# Minibinder mutations against a putative oxidoreductase

The target was a putative oxidoreductase from Actinomycetota, possibly a single domain of it.

Target sequence: MMRRVWTDDHIDADYPVHGARFRSMRALPQPVGHLPIWIGGHAGVAIDRAIRVGDGWHGAFLTPDETRTRVATLRSARPESDFTISMRTRWDPLVDDRDEIVAELEQYLDIGVDHFVAEPSQRTLDGYLQSVEALAELFRCAGVEMAT

Starting binder: HSDIDVRIRPLEDGFFELDINGTEFFARLLDDGQFRLVLHRSNSRVIIEFPPFSLEELLEYLSS

Predicted complex (target, then binder):
């Protein structure tokens, strides 16, 4: 019999704002108010658009160095905490250097990235599940504390 | 293959707990039948999500 563990973490979760962005906006009736919209794109015009009309910015596969200057611009113009800085990464500890993954996470956190989409390199569900579990274990073992 | 032990527990409002080899993830079932996994830690404001996968595919995996 497999054990299931409950923690206070699951009771406190307030989730829907970050997790539903792209698909939910297309698939659900839109309320009169706003659903968060994260603007993608790495060029200056996309950064300007995120500042002007976005609730966040979503970068993809940028190095920490490439991310730093963009985030500096975004945060200078949008310092409020409900503007989200999100980064899509290629982190798969089954095939990538694990020390480099941890170092990248720490650099992104120092820069001010507060949301990630961690994309495994796996092509099967079995590989995907192994990879996401390995990433969670990697960050736990490395003692990486998320910035407050 | 079958080296992974996965358990699913429903929570409220379309949320689930997934336990993968003893590691707990928070999961949301989307309207199109896909799961979105999140690495959830109560002492952090930082969220790590993973690309979604289908509930149907997971159920087939678990039944094999």
């Amino acid at each position: 019999m497999m054990r299931r563990v409950w923690t206070d973490d699951h009771i406190d979760a307030d989730y829907p704002v970050h997790g539903a962005r792209f698909r939910s906006m297309r698939a659900l009736p839109q309320p009169v108010g706003h659903l968060p919209i994260w603007i993608g794109g790495h060029a200056g015009v996309a950064i300007d658009r995120a500042i002007r009309v976005g609730d966040g910015w979503h970068g993809a596969f940028l190095t920490p160095d490439e991310t730093r200057t963009r985030v500096a611009t975004l945060r200078s113009a949008r310092p409020e905490s409900d503007f989200t800085i999100s980064m899509r990464t290629r982190w798969d500890p089954l095939v990538d250097d694990r020390d480099e993954i941890v170092a990248e996470l720490e650099q992104y956190l120092d820069i001010g990235v507060d949301h990630f989409v961690a994309e495994p390199s796996q092509r099967t569900l079995d590989g995907y599940l192994q990879s996401v579990e390995a990433l969670a274990e990697l960050f736990r073992c490395a003692g990486v504390e998320m910035a407050t | 293959h079958s080296d992974i032990d996965v358990r699913i527990r429903p929570l409220e409002d379309g949320f689930f707990e997934l336990d993968i080899n003893g590691t707990e993830f928070f999961a949301r079932l989307l309207d199109d039948g896909q799961f979105r996994l999140v690495l959830h830690r109560s002492n952090s404001r930082v969220i790590i999500e993973f690309p979604p996968f289908s509930l149907e595919e997971l159920l087939e995996y678990l039944s094999s």

All structures and binding outcomes described here were computed, not measured.

## 1. Phe26→Tyr and Phe50→His

Mutating Phe26→Tyr in binder strand 3 and Phe50→His in strand 5 was predicted to weaken binding greatly. Phe26 had no consistent partner, but Phe50 had nestled among target Ala118, Tyr128, Val132 and Leu135. The mutant could not be placed reliably, perhaps because polar histidine suited this hydrophobic patch poorly. The starting design remained the running best.

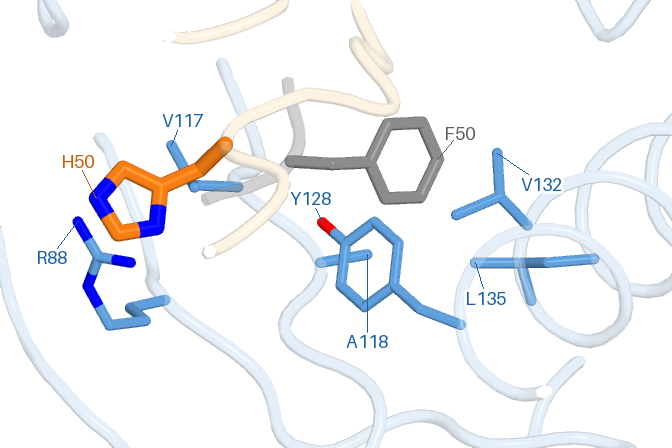
Phe50→His near target Ala118, Tyr128, Val132 and Leu135, with the old side chain gray, the new one orange and target residues blue. Each close-up shows one of several predicted models, with close polar atoms joined by dashes; a bond that most other predictions lack is treated as absent in the text.

## 2. Asn21→Lys and Asp32→Gln

The binder loop mutations Asn21→Lys and Asp32→Gln gave a large predicted loss. Lys21 touched target Glu133 as asparagine had, without forming a salt bridge, and position 32 stayed out of contact. The binder moved, separating its Ile4 from target Leu129 and its Glu57 from target Leu125. Contacts at the mutated sites did not explain this movement.

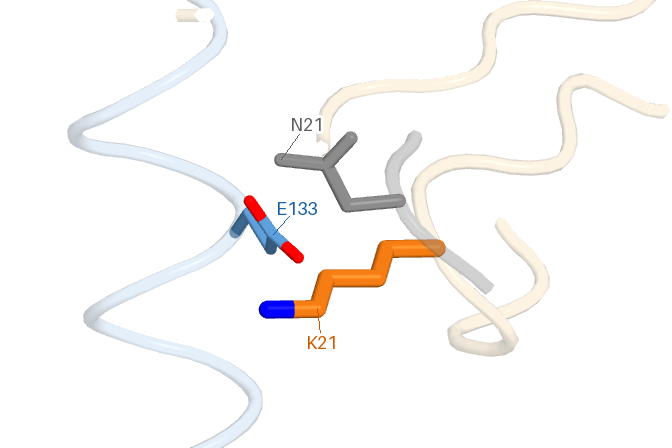
Asn21→Lys beside target Glu133.

## 3. Asp32→Leu and Pro51→Leu

With Asp32→Leu and Pro51→Leu, both in binder loops, computed binding went down sharply. Position 32 again touched nothing on the target. Leu51 kept proline's contact with target Glu119 and backbone hydrogen bond to Tyr128, and added a backbone bond to Ala118, but lost Val117 and Pro120. Binder Phe50 also left target Tyr128, suggesting that the rigid proline had helped position its neighbor.

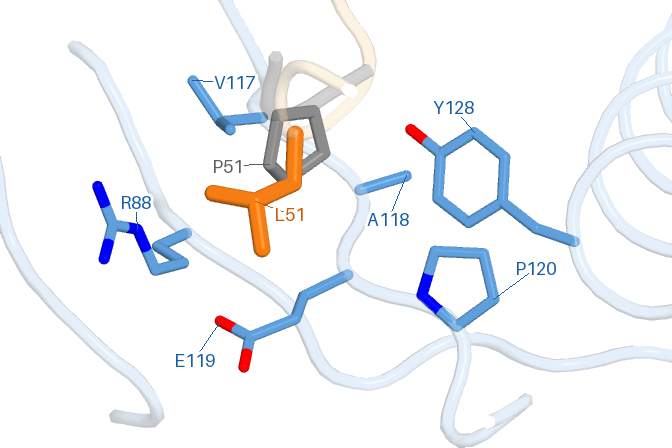
Pro51→Leu with target Val117, Ala118, Glu119, Pro120 and Tyr128.

## 4. Val46→Thr and Pro51→Glu

Val46→Thr and Pro51→Glu, flanking binder strand 5, were computed to be strongly unfavorable. Val46 had touched target Leu109, Asp114, Phe116 and Met146; the more polar threonine kept only Phe116. Glu51 formed a salt bridge with target Arg88 but lay near the like charge of Glu119, and binder Phe50 again lost target Tyr128. These costs probably outweighed new contacts with target Met146 and Ala147.

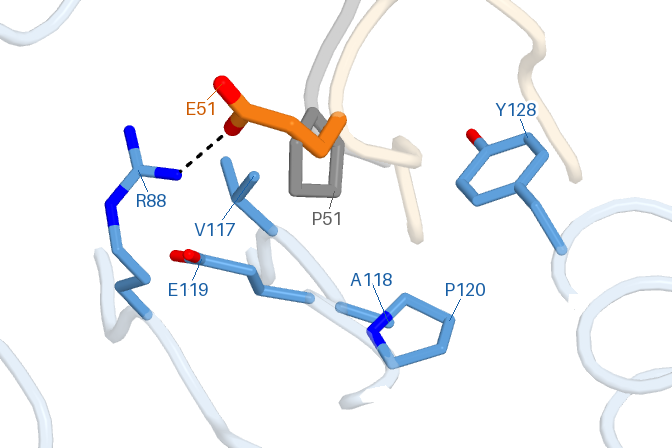
Pro51→Glu with target Arg88, Ala118, Glu119 and Tyr128.

## 5. Val46→Glu and Ile48→Trp

The mutant carrying Val46→Glu and, within strand 5, Ile48→Trp was expected to be a much weaker binder. Both original side chains had rested against target Phe116, with Ile48 also reaching target Phe139. No dependable complex emerged. A charge on this largely hydrophobic surface, crowding by tryptophan, or both could have been responsible.

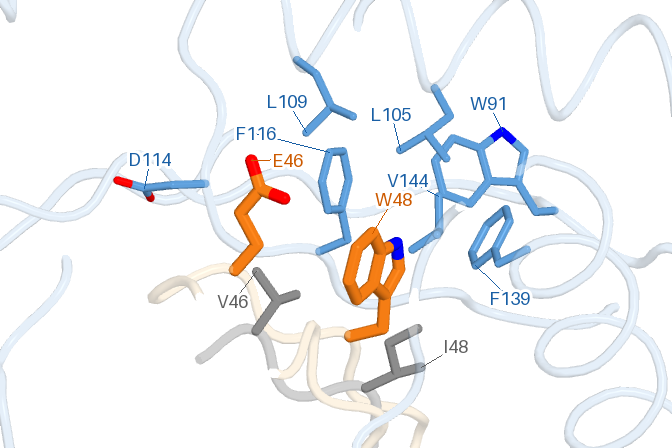
Val46→Glu and Ile48→Trp near target Leu109, Asp114, Phe116 and Phe139.

## 6. Ile20→Gly and Ile48→Leu

Ile20→Gly in binder strand 2, paired with Ile48→Leu, produced a large predicted loss. Glycine removed the side chain that had met target Leu129 and Glu133, while leucine altered the branching that had faced target Phe116 and Phe139. Glycine may also have destabilized the strand, but the modelled placement was too uncertain to reveal new contacts.

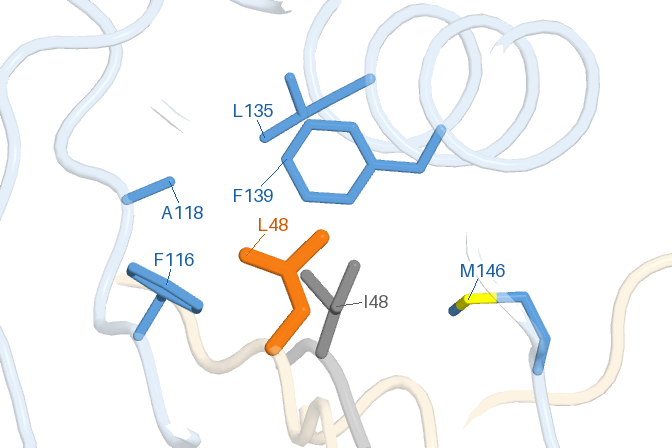
Ile48→Leu near target Phe116, Leu135 and Phe139.

## 7. Ile4→Leu and Leu39→Phe

Ile4→Leu in the binder's N-terminal loop and Leu39→Phe in strand 4 were predicted to strengthen binding. Leu4 retained the contacts with target Leu129 and Gln130. Phe39 kept target Ala136 and also reached Trp6, although binder Glu57 slipped away from target Leu125. The larger ring may have filled space better, but neither mutation was tested alone. Both were carried forward in the new running best.

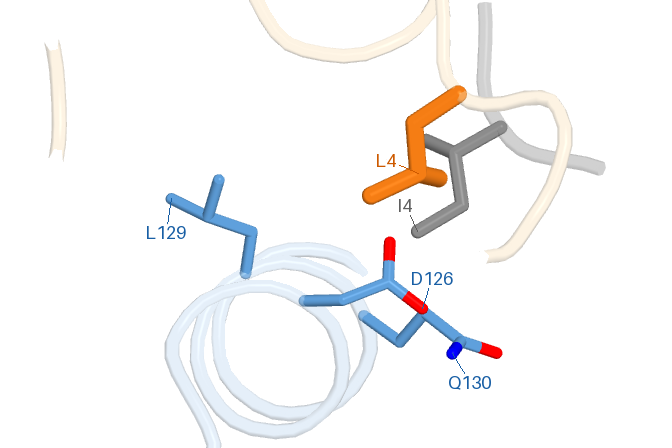
Ile4→Leu with target Asp126, Leu129 and Gln130.

## 8. Ile20→Arg and Glu49→Gln

After Ile20→Arg and the strand 5 mutation Glu49→Gln, computed binding fell steeply. Arg20 gained salt bridges to target Asp126 and Glu133, and Gln49 preserved the hydrogen bonds to target His115, Phe116 and Ala118. However, binder Leu4 lost target Leu129 and Gln130, and binder Phe25 lost target Ala136. Accommodating the long arginine may have cost more in packing than its charge repaid.

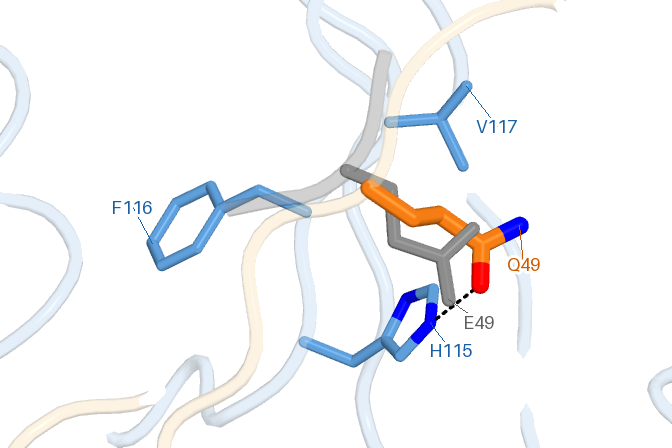
Glu49→Gln with target His115, Phe116 and Val117, the old binder overlaid on the new pose.

## 9. Asn21→Tyr and Thr23→His

Combining Asn21→Tyr with Thr23→His in binder strand 3 was computed to be highly unfavorable. Asn21 had grazed target Glu133, whereas Tyr21 found no lasting partner. His23 kept threonine's hydrogen bond to that glutamate and also leaned against it. The binder adopted a different orientation, possibly to make room for the two rings.

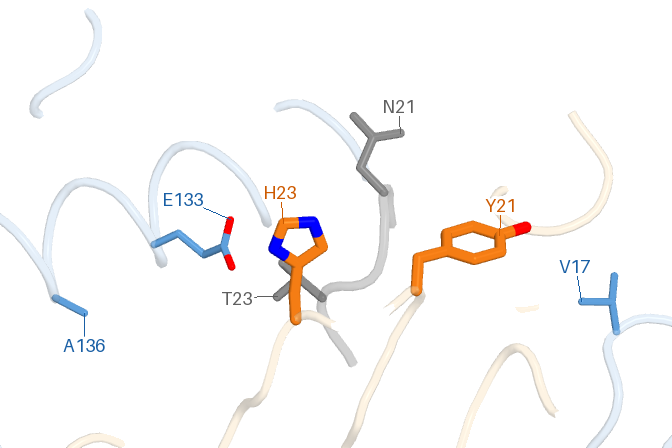
Asn21→Tyr and Thr23→His near target Val17, Glu133 and Ala136.

## 10. Phe15→Trp and Leu58→Gln

Phe15→Trp in binder strand 2 and Leu58→Gln in its helix were predicted to weaken binding substantially. Phe15 had only brushed target Phe22, while Leu58 had made a hydrophobic contact with target Leu125. The prediction gave no trustworthy arrangement, so both tryptophan's bulk and glutamine's polarity remained possible causes.

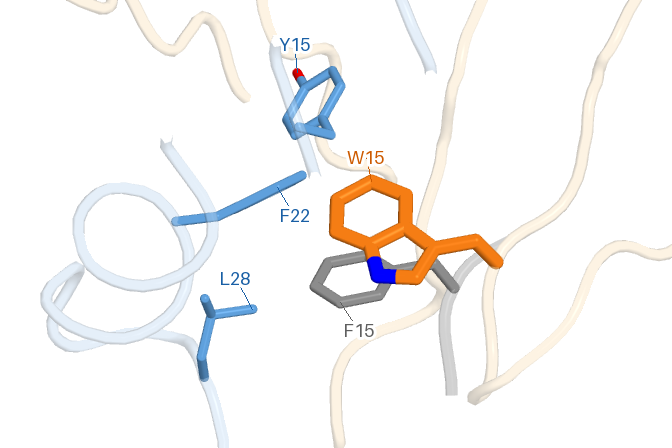
Phe15→Trp near target Tyr15, Phe22 and Leu28, the mutant overlaid on the earlier design's pose.

## 11. Ile20→Val and Val38→Thr

With Ile20→Val and the strand 4 mutation Val38→Thr, computed binding went up. Val20 kept target Glu133 but gave up Leu129, and position 38 remained outside the interface. The binder resettled, bringing its Val6, Leu37 and Glu49 against target Leu129, Tyr128 and Val117, respectively. A smaller, still strand-favoring residue at 20 may have allowed this, though Thr38 could also have contributed. This mutant became the running best.

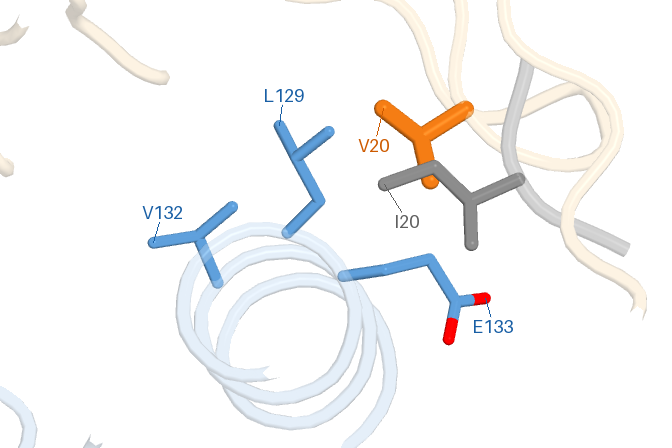
Ile20→Val with target Leu129, Val132 and Glu133.

## 12. Phe15→Tyr and Pro51→Gly

Introducing Phe15→Tyr and Pro51→Gly gave a mutant expected to be a far weaker binder. Phe15 had no persistent contact in the running best, whereas Pro51 lay against target Glu119 and Pro120. The mutant's position on the target was unresolved. Glycine plausibly removed both packing and backbone rigidity just after strand 5.

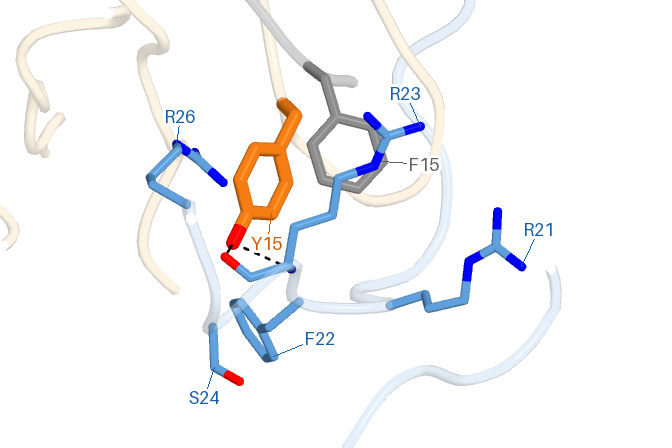
Phe15→Tyr near target Phe22, Ser24 and Arg26.

## 13. Ile8→Ser and Asn21→Ser

Ile8→Ser in binder strand 1, together with Asn21→Ser, brought a large predicted loss. Position 8 did not engage the target before or after, and position 21 lost its faint touch on target Glu133. Binder Val6 and Glu49 left target Leu129 and Val117, while binder Phe39 and Val46 gained target Phe139. The effect may have been indirect, with serine supporting the binder's fold less well.

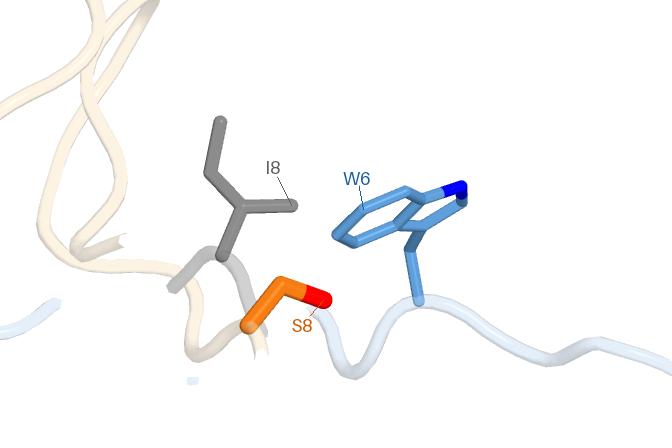
Ile8→Ser near target Trp6.

## 14. Leu4→Val and Tyr61→Arg

Leu4→Val and Tyr61→Arg, the latter in the binder's helix, were computed to be unfavorable. Val4 kept leucine's partners and added target Asp126. Tyr61 had covered target Leu125, Asp126 and Leu129 while hydrogen bonding to the aspartate; arginine made a salt bridge there but lost Leu129. Binder Leu37 also parted from target Tyr128. The charge pair apparently did not make up for the lost packing.

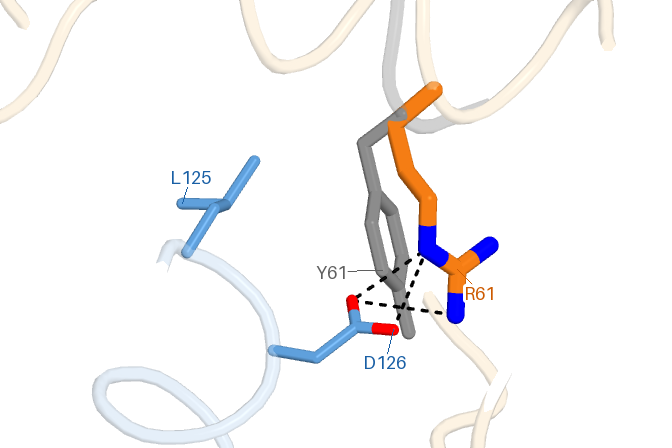
Tyr61→Arg with target Leu125 and Asp126, the old binder overlaid on the new pose.

## 15. Phe25→Asn and Arg28→Ala

The strand 3 mutations Phe25→Asn and Arg28→Ala were predicted to weaken binding severely. Phe25 had lain across Val132, Glu133 and Ala136 of a target helix, and the small, polar asparagine held none of them. Binder Val6 also lost target Leu129. Position 28 had no partner in either form, making removal of the ring the likelier cause.

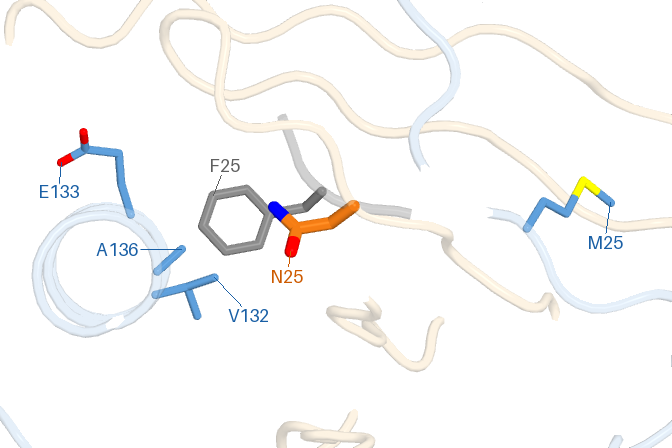
Phe25→Asn with target Met25, Val132, Glu133 and Ala136.

## 16. Leu11→Phe and Glu12→Ile

Leu11→Phe and Glu12→Ile in binder strand 1 left computed binding about the same. Neither position held the target before or after, so the added hydrophobic surface seemingly went unused. Binder Pro51 gained packing against target Tyr128 without an evident benefit, and the running best was retained.

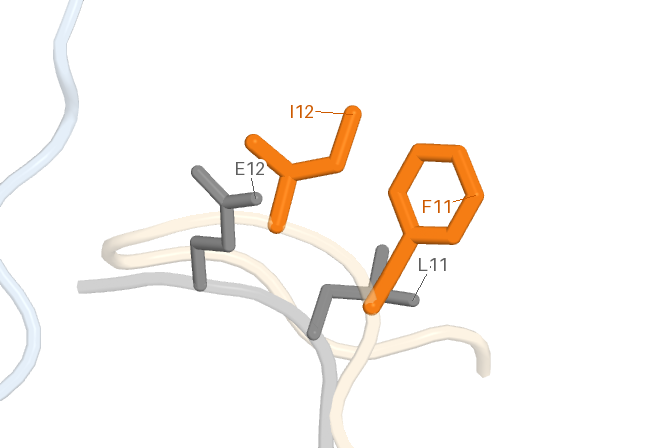
Leu11→Phe and Glu12→Ile, the old binder overlaid on the new pose, with no target residue near enough to draw.

## 17. Leu11→Ile and Arg28→Lys

The pair Leu11→Ile and Arg28→Lys was computed to be roughly neutral. Both mutations preserved side-chain character at sites lacking regular target contact. Elsewhere, binder Arg41 gained a hydrogen bond to the backbone of target Phe139, while binder Ser2 lost its backbone bond to target Asp126, changes that may have offset each other. Neither mutation was kept.

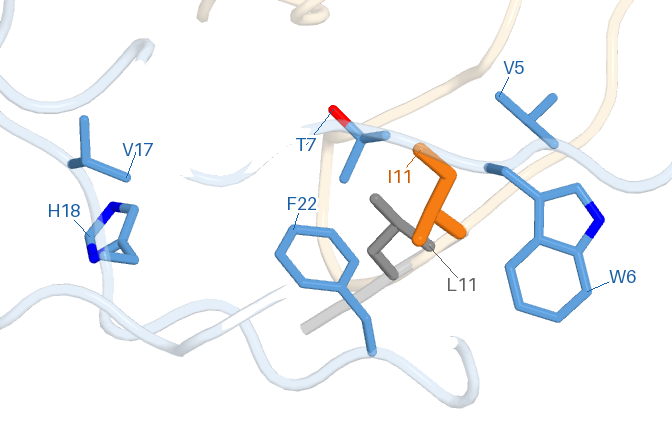
Leu11→Ile near target Trp6, Val17 and Phe22.

## 18. Ile48→Val and Tyr61→Met

The mutant with Ile48→Val and Tyr61→Met was expected to be a weaker binder. Val48 still reached target Phe116 and Phe139. Met61 retained tyrosine's packing partners but not its hydrogen bond to target Asp126. Binder Ser2 also lost its backbone bond to that aspartate. Poorer hydrogen bonding there may have mattered, though the smaller valine could not be ruled out.

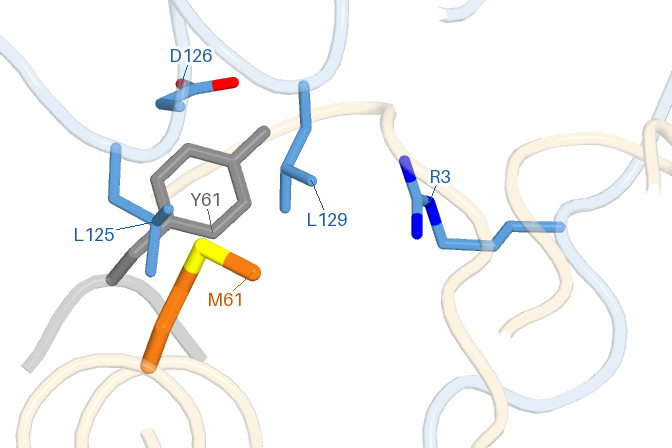
Tyr61→Met with target Leu125, Asp126 and Leu129.

## The final design and what the predictions favored

The best design overall was mutant 11, carrying Ile4→Leu, Ile20→Val, Val38→Thr and Leu39→Phe, a large predicted gain over the start.

Final binder: HSDLDVRIRPLEDGFFELDVNGTEFFARLLDDGQFRLTFHRSNSRVIIEFPPFSLEELLEYLSS

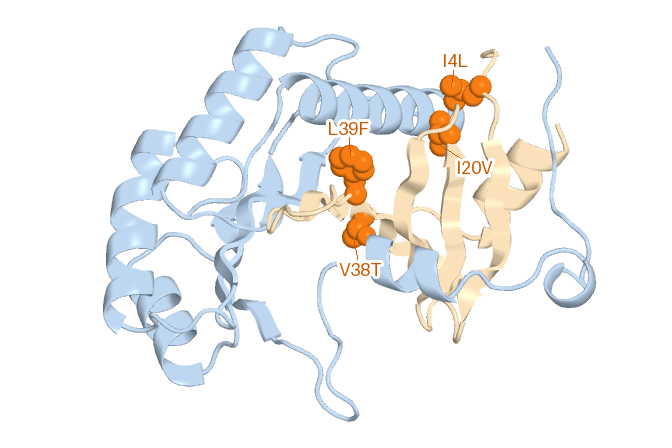
The final complex, with the target pale blue, the binder pale orange and side chains differing from the start as orange spheres.

The predictions favored a binder that paired a strand with the target's and covered the adjacent helix with hydrophobic side chains. Binder Ile47 and Glu49 supplied backbone hydrogen bonds to the target strand at Phe116 and Ala118. Because mutations came in pairs, individual preferences remained inferences. Along this binder segment they pointed to branched hydrophobic residues at 46 and 48 facing target Phe116, phenylalanine at 50 against target Tyr128, Val132 and Leu135, and rigid proline at 51.

Over the target helix, the favored binder residues were aromatic Phe25 and Phe39, aliphatic Leu4 and Leu58, compact Val20, and Tyr61, which combined packing with a hydrogen bond to target Asp126. The predictions argued against polar replacements at the hydrophobic contacts, glycine at binder positions 20 or 51, replacing binder Asn21, and trading packing for salt bridges.